Biochemist: The target is a BrnT family toxin, possibly one domain of it, and the binder is an antibody Fv.
Target: MIKLIIKRIIWLEEFIEKIYLKHNVKQKEVYEILFGNTLYRFVEKGHRKNENIFVGLGKTPNERYLIVFFVYKKDGSVLVISARDMTKKEKKHYDNEK
Starting binder: VH: EVQLVESGGGLVQPGGSLRLSCAASGFNIDDHSMHWVRQAPGKGLEWVASIQVHWGETSYADSVKGRFTISADTSKNTAYLQMNSLRAEDTAVYYCARSWFDYDRLDDLSFSLAYWGQGTLVTVSS VL: DIQMTQSPSSLSASVGDRVTITCRASQSIDGGVAWYQQKPGKAPKLLIYSNDYLQSGVPSRFSGSRSGTDFTLTISSLQPEDFATYYCQQAYSFVVPPTFGQGTKVEIK

Modelled complex:
């Protein structure tokens, strides 16, 4: 089980707007996932030094299943790339791992 | 320069086994996902198996589950496909590929296979 | 599972023609598709990723677009080196395997 220490979340304004308009996901829900009981998975090494791509799967207190895509930086900073509802298969995968 | 070189193909009888290798250079496979994609003669591309090398997470097409095993050896920078219980329908050129994700430009998350080997032919025939 | 259906399965066109290939996903996806070109005896080559992003070194006559579950590859002015088979591919979820369309063969008249 991957464990990440997330010290802060860096937001680009366009990502806040995108995830809300495209996926109906609020910044609050992303915080609930990333600082909750989250299943993390490494995706690949980033293009820049000390950056890695991860996903975080989690459930909000209101029982919403979300997957968050983010850049994890060596200093513990996270840049959120996207966030959306889990697909049916992702939800099944998450439920089986939890 | 990223290069992928497959080897280990050949002629094998039904029920037999082969192990394919994909030697990688220009990058560390531990930092990426590696994939096998096959193409039967005159047919289209079919995804076979994937491995996220660092964490060892694997996935397989339904057509090969239980028969094929994808693996990697980071010390040799090489991915493998162990193929057991081979059938005539497994006859194909097998390509090794590496995924790529452009997180600087994308607002829709999808993975692309930007790097491919030359392929190695597996023929399953009596 | 998400299936990708390409149309047409083949076409013949003249140099200079505008060629359009469509790929339809069996259900709505949040990610995009990639487009590959494959010439006889060669490995596939990535042309376009995430619907409309052109891979480095690919000529600008290639473009992509999306409308709902329909994804389109366009060659604005077909060149002799463009005769090939073209595949779409999706890899939407980290748990859903990449799936390819069945291919579209482009032949020069």
Residues are numbered sequentially along each chain, with H: for the heavy chain and L: for the light. Structures and outcomes here are all computed: a prediction model's view of the interface, not an assay, decides whether a mutant counts as better or worse. Take the mutant with H:Asp102Asn in CDR-H3 and L:Val96Gln in CDR-L3. How does it compare with the starting design?

Structural biologist: It is expected to bind about as well, so the starting design remains the incumbent. H:Asp102 only grazes the toxin's His47, and H:Asn102 has no lasting contact. At L:96, valine and glutamine both sit at the edge of the toxin's Lys89. Probably neither position has much to lose. Elsewhere, H:Asp31 gives up its salt bridge with the toxin's Lys45, while H:Trp55, H:Phe101 and H:Tyr103 each gain a packing contact.

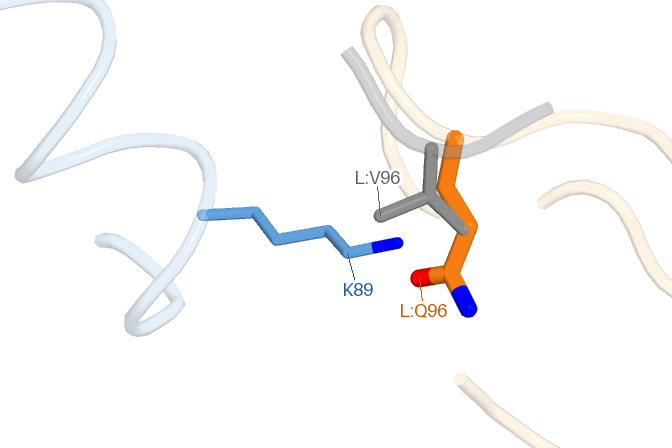
Close-up of L:Val96Gln, with the old side chain in gray, the new one in orange and the toxin's Lys89 in blue. In every panel, a dashed line is a polar contact in that particular model; the description keeps to bonds found in a majority of the models.

Biochemist: What about H:Tyr103Leu with H:Leu106Ile, both in CDR-H3?

Structural biologist: No real change in affinity is predicted, and the incumbent stays. H:Tyr103 packs against the toxin's Gly46, His47, Ile53 and Val71 and hydrogen-bonds to Glu51 and to the backbone of His47 and Arg48. H:Leu103 keeps only the packing on His47. Meanwhile H:Ile106 settles on the toxin's Phe69 and Ile81, which H:Leu106 hardly reaches. That new greasy contact may offset the loss, but the whole pose shifts, so the balance is hard to assign.

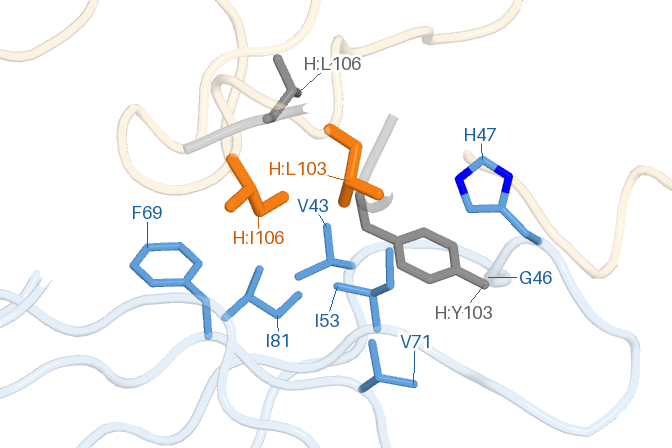
Close-up of H:Tyr103Leu and H:Leu106Ile, with the toxin's Val43, Gly46, His47, Ile53, Phe69, Val71 and Ile81.

Biochemist: And H:Asp108Leu alone, further along CDR-H3?

Structural biologist: This mutant ranks level with the incumbent, which is kept. H:Asp108 forms a salt bridge with the toxin's Lys22, whereas H:Leu108 finds no stable partner. Since losing the charge pair costs nothing visible, that bridge probably contributes little in this pose.

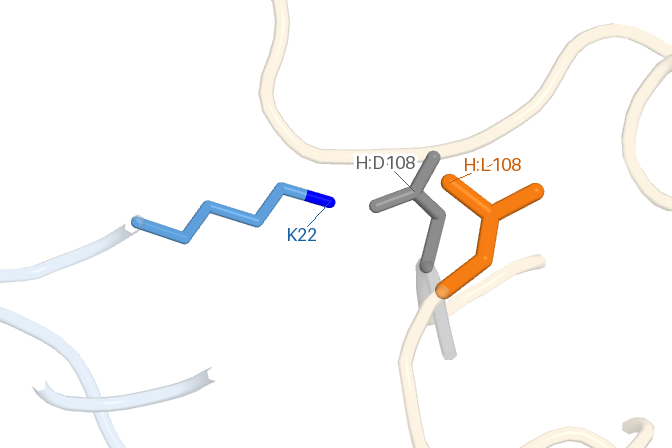
Close-up of H:Asp108Leu, with the toxin's Lys22.

Biochemist: Next is H:Trp55Tyr in CDR-H2.

Structural biologist: Affinity is expected to stay about the same, and the incumbent does not change. H:Trp55 lies against the toxin's Ile2 and Phe42; H:Tyr55 lets go of Ile2 but still covers Phe42. Both side chains are aromatic, which may be why the swap is tolerated.

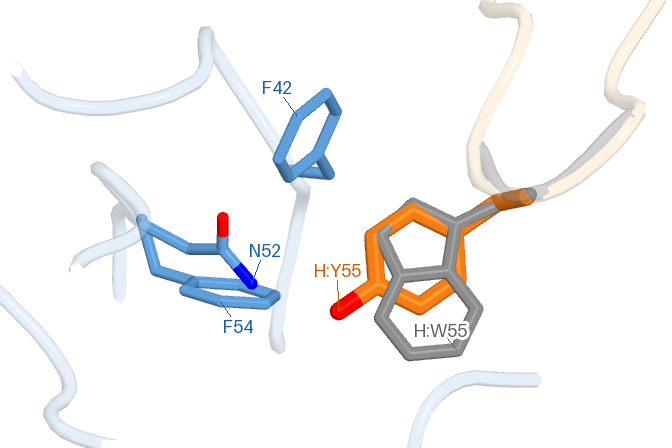
Close-up of H:Trp55Tyr, with the old binder laid onto the new pose and the toxin's Phe42, Asn52 and Phe54.

Biochemist: Now H:Phe101Val in CDR-H3, together with L:Pro97Val in CDR-L3.

Structural biologist: The mutant is expected to be a stronger binder than the incumbent, and it takes over that role with both edits. H:Phe101 packs on the toxin's Glu44 and Ile53, and its backbone hydrogen-bonds to His47. H:Val101 drops that packing, and its backbone bonds to Glu44 instead. Around it, H:Tyr103 now packs on Arg48 and H:Asp104 hydrogen-bonds to His47. The smaller valine may let the loop fit more closely. L:97 makes no steady contact before or after, but the edits came together, so the credit isn't settled.

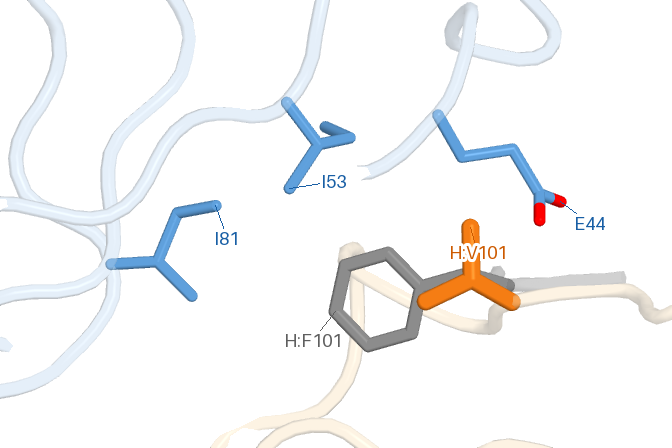
Close-up of H:Phe101Val, with the toxin's Glu44, Ile53 and Ile81.

Biochemist: With that as the incumbent, consider H:Ser99Glu plus H:Leu106Val, both in CDR-H3.

Structural biologist: This pair is predicted to bind worse, so neither edit is kept. H:Ser99 hydrogen-bonds to the toxin's Glu44; H:Glu99 brings a second negative charge close to it, and repulsion is a plausible cause. H:Leu106 packs on Glu14 and Phe15 in the incumbent, while H:Val106 moves to Ile81. H:Tyr103 also loses its packing on Arg48. The two edits can't be separated here.

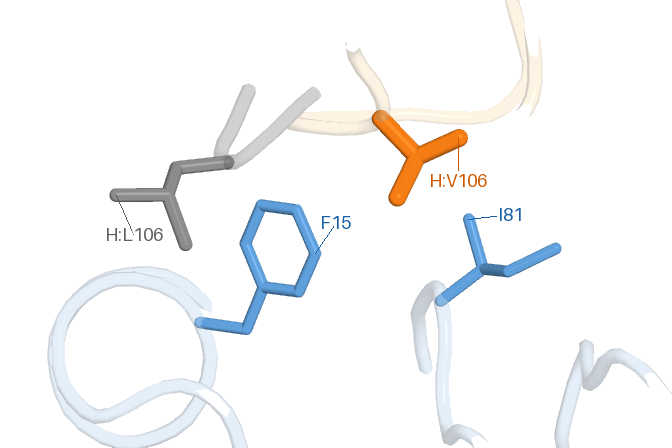
Close-up of H:Leu106Val, with the old binder laid onto the new pose and the toxin's Phe15 and Ile81.

Biochemist: H:Asp31Gly in CDR-H1, with H:Leu106Asp in CDR-H3?

Structural biologist: The pair is expected to reduce affinity by a wide margin, and the incumbent holds. H:Gly31 keeps the backbone-to-backbone hydrogen bond with the toxin's Lys45 but not the packing of the aspartate side chain. H:Asp106 leaves Glu14 and Phe15, where the leucine packs, and makes only a backbone hydrogen bond to Lys18. Both edits strip away side-chain packing, which may explain the drop, though not how much each contributes.

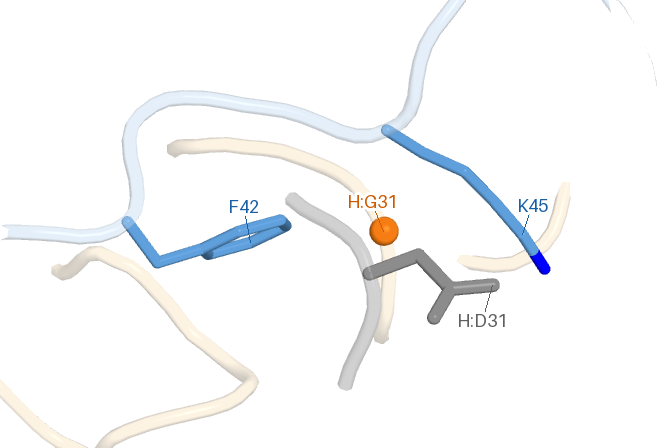
Close-up of H:Asp31Gly, with the toxin's Phe42 and Lys45.

Biochemist: How about H:Ser99Arg with H:Val101Lys in CDR-H3?

Structural biologist: It ranks far worse, and the incumbent stays. The serine's hydrogen bond and the valine's backbone hydrogen bond both go to the toxin's Glu44. Positive charges might look suited to that glutamate, yet the model cannot place this mutant reliably against the toxin. With no trustworthy new contacts to read, the cause stays open.

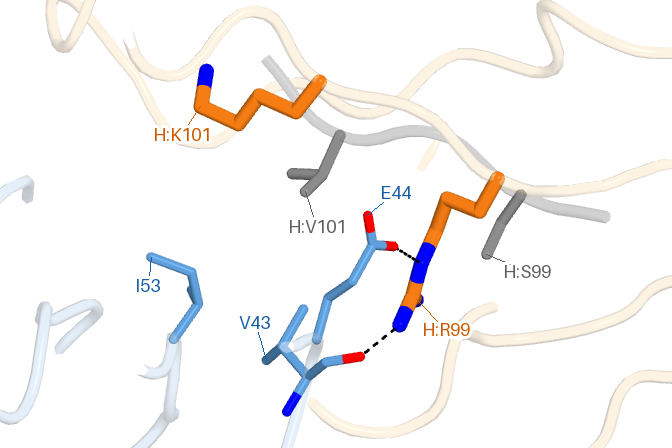
Close-up of H:Val101Lys and H:Ser99Arg, with the toxin's Val43, Glu44 and Ile53.

Biochemist: Then H:Ser99Leu with H:Asp104Ser, in the same loop.

Structural biologist: A much weaker binder is expected, so the incumbent is unchanged. H:Leu99 merely brushes the toxin's Glu44, where the serine hydrogen-bonds. H:Asp104 has a hydrogen bond to His47 and a salt bridge with Arg48; H:Ser104 has no lasting contact. The pose shifts, and a new hydrogen bond from H:His32 to Glu44 doesn't make up for it. Losing polar and charged partners probably hurts, but the pairing hides which loss matters more.

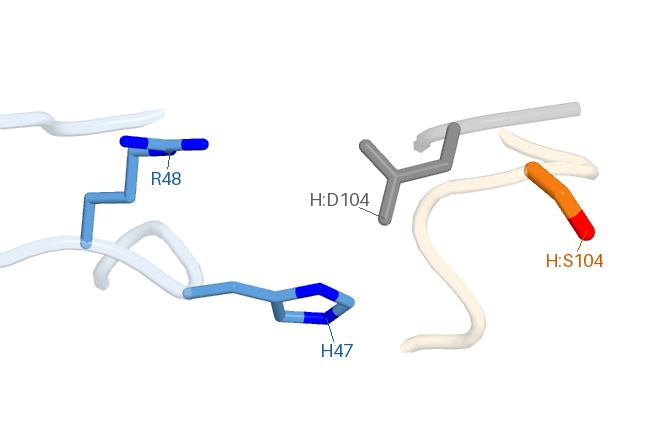
Close-up of H:Asp104Ser, with the toxin's His47 and Arg48.

Biochemist: On the light chain, what does L:Phe94Tyr in CDR-L3 do?

Structural biologist: It is expected to enhance affinity, and this single edit gives a new incumbent. L:Phe94 packs on the toxin's Arg41, Val55, Leu57, Ile67 and His93. L:Tyr94 stays on Val55, Leu57 and Ile67 and adds Glu90, though it leaves Arg41 and His93. Tyrosine keeps the aromatic ring for the greasy patch and adds a polar group, which may suit its charged rim. The backbone of L:Asp30 also gains a hydrogen bond to Lys22.

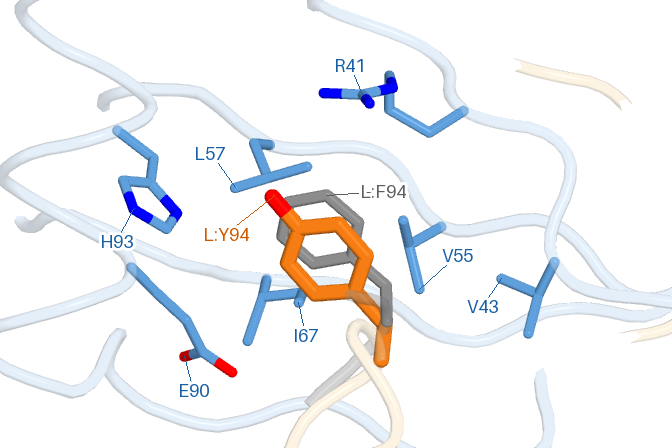
Close-up of L:Phe94Tyr, with the toxin's Arg41, Val43, Val55, Leu57, Ile67, Glu90 and His93.

Biochemist: Against that incumbent, try H:Asp104Thr alone in CDR-H3.

Structural biologist: By itself, this edit is predicted to make binding worse, and it is dropped. H:Asp104 forms a salt bridge with the toxin's Arg48; H:Thr104 has no steady contact. Threonine carries no charge to pair with the arginine, the likeliest reason for the decline. H:Tyr103 also comes off Arg48, and L:Asp30 loses contacts with Lys22 and His23.

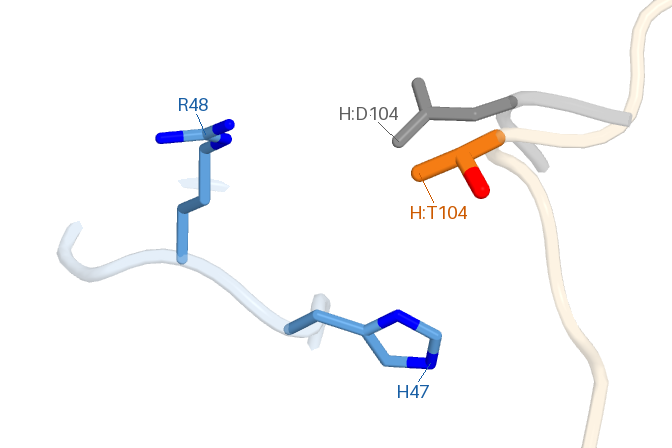
Close-up of H:Asp104Thr, with the toxin's His47 and Arg48.

Biochemist: And H:His54Arg in CDR-H2 with H:Leu106Arg in CDR-H3?

Structural biologist: This mutant ranks better and becomes the incumbent, carrying both arginines. H:Arg54 packs on the toxin's Phe42, as the histidine does. H:Arg106 gives up the leucine's packing on Glu14 and Phe15, and its backbone hydrogen-bonds to Lys22. The loop rearranges: H:Tyr103 leaves Gly46, His47 and Ile53 for Phe15, H:Trp100 packs on His47, and H:His32 packs on Glu44. These contacts don't show which arginine helps, or why.

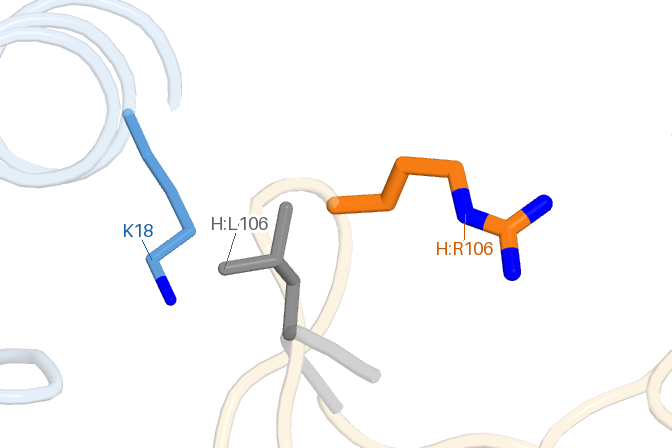
Close-up of H:Leu106Arg, with the old binder laid onto the new pose and the toxin's Lys18.

Biochemist: Back in CDR-H2, what of H:Trp55Asn with H:Glu57Asp?

Structural biologist: Predicted affinity is essentially unchanged, so the incumbent remains. H:Asn55 retains both of the tryptophan's contacts, packing on the toxin's Arg41 and a hydrogen bond to the backbone of Phe42. H:Glu57 just reaches His93, whereas H:Asp57 forms a salt bridge with Arg41. H:Tyr103 trades Phe15 and Ile81 for Gly46 and His47. The preserved polar contacts may account for the tie.

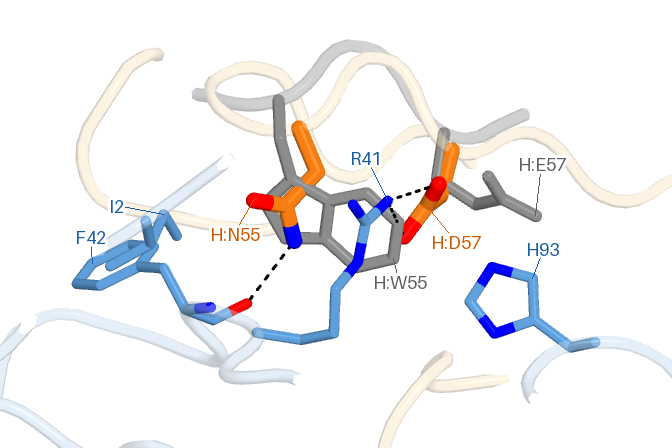
Close-up of H:Trp55Asn and H:Glu57Asp, with the toxin's Ile2, Arg41, Phe42 and His93.

Biochemist: The same H:Trp55Asn, now with L:Ser93Asp in CDR-L3?

Structural biologist: Again the mutant is expected to match the incumbent, not replace it. H:Asn55 keeps the hydrogen bond to the backbone of the toxin's Phe42 but loses the packing on Arg41. L:Ser93 hydrogen-bonds to Glu90, while L:Asp93 sets a like charge beside it. New contacts, H:Glu57 with Arg41 and L:Tyr92 with Arg84, may offset that repulsion.

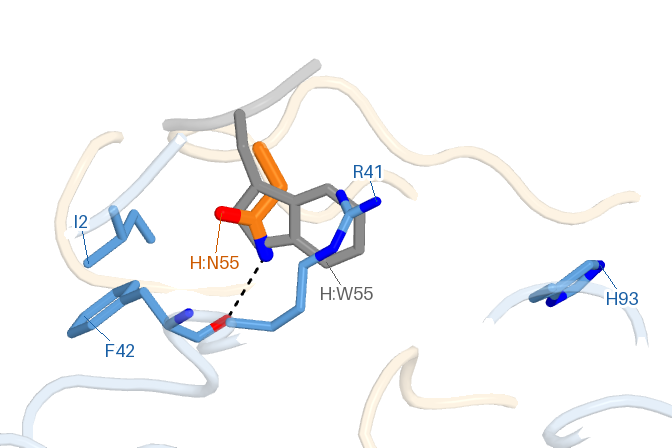
Close-up of H:Trp55Asn, with the toxin's Ile2, Arg41, Phe42 and His93.

Biochemist: In CDR-H3, H:Tyr103Asn together with H:Leu109Val?

Structural biologist: It is expected to be a far weaker binder, and the incumbent is retained. H:Tyr103 packs on the toxin's Phe15, Arg48, Val71 and Ile81 and hydrogen-bonds to Glu51; H:Asn103 packs only on Ile53. H:Val109 holds Phe69 and Ile81 but loses Ile53. Small, polar asparagine probably covers this greasy surface poorly, though the valine may share the blame.

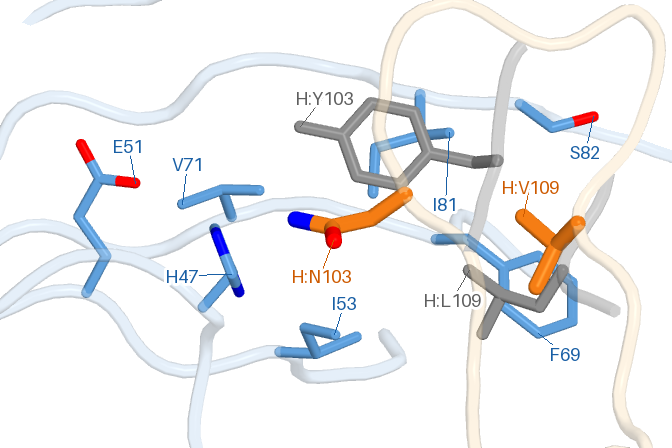
Close-up of H:Tyr103Asn and H:Leu109Val, with the toxin's His47, Glu51, Ile53, Phe69, Val71, Ile81 and Ser82.

Biochemist: And H:Arg105Pro, alone in the same loop?

Structural biologist: That edit is predicted to bind worse, leaving the incumbent in place. Both H:Arg105 and H:Pro105 pack on the toxin's Glu14 and Phe15, but proline has no positive charge to complement the glutamate, a possible reason. Neighbors suffer too: H:Asp102 loses its hydrogen bond to His47, H:Tyr103 its packing on Phe15, and H:Asp104 its backbone hydrogen bond to Lys18.

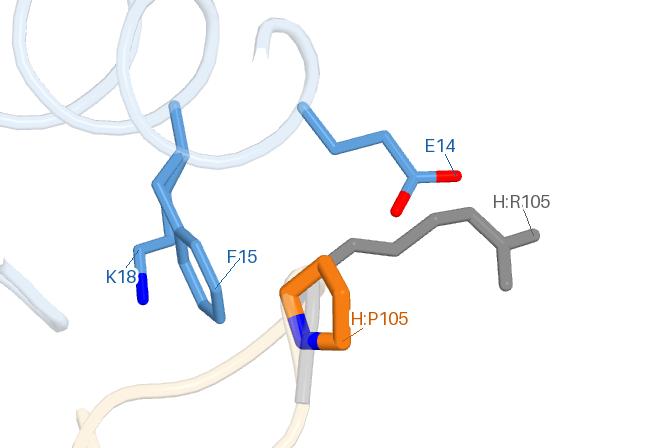
Close-up of H:Arg105Pro, with the toxin's Glu14, Phe15 and Lys18.

Biochemist: Which design stands as the overall best?

Structural biologist: The one combining H:Phe101Val, L:Pro97Val, L:Phe94Tyr, H:His54Arg and H:Leu106Arg. It is predicted to bind far better than the starting design.
Final binder: VH: EVQLVESGGGLVQPGGSLRLSCAASGFNIDDHSMHWVRQAPGKGLEWVASIQVRWGETSYADSVKGRFTISADTSKNTAYLQMNSLRAEDTAVYYCARSWVDYDRRDDLSFSLAYWGQGTLVTVSS VL: DIQMTQSPSSLSASVGDRVTITCRASQSIDGGVAWYQQKPGKAPKLLIYSNDYLQSGVPSRFSGSRSGTDFTLTISSLQPEDFATYYCQQAYSYVVVPTFGQGTKVEIK

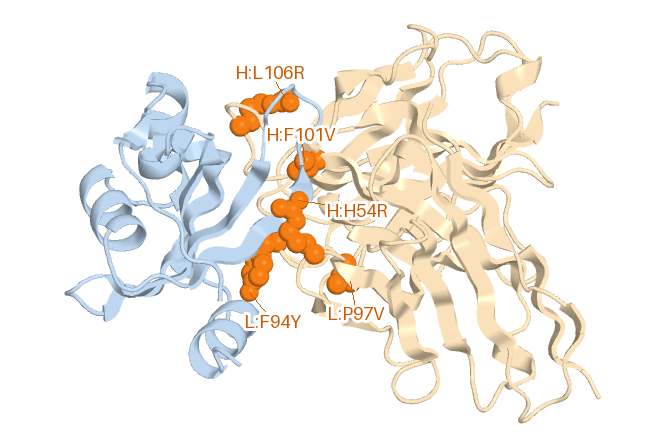
The whole final complex, with the toxin in pale blue, the binder in pale orange and the side chains that differ from the start as orange spheres.

Biochemist: So what does this toxin want from a binder?

Structural biologist: The predictions favor a CDR-H3 that does most of the work. At H:103, they favor a large aromatic side chain over the toxin's Phe15, Val71 and Ile81; leucine was tolerated in the earlier pose, but asparagine appeared in a much weaker mutant. H:Leu109 adds greasy contact nearby. At H:99, small, neutral serine beside Glu44 looks best: glutamate, arginine and leucine all came in poorer mutants, though always with a second edit. Valine at H:101 looks favorable and lysine does not, with the same caution.

Charge matters around the rim. An acid at H:104 was favored when it faced Arg48, since threonine alone weakened the prediction. In the final model H:Asp102 holds that arginine, and H:104 has not been retested there. Arginine at H:105 is preferred to proline. The arginines at H:54 and H:106 are favored only as a pair.

On the light chain, tyrosine at L:94 is the clearest gain, spanning Val55, Leu57 and Ile67 and reaching Glu90. H:55 is forgiving, accepting tyrosine or asparagine. H:108 accepted leucine at the start, but its aspartate makes more contacts in the final model, so that freedom may not last. Above all, the predictions advise against uncovering the greasy center or stripping the acids that face the toxin's basic residues without checking each change alone.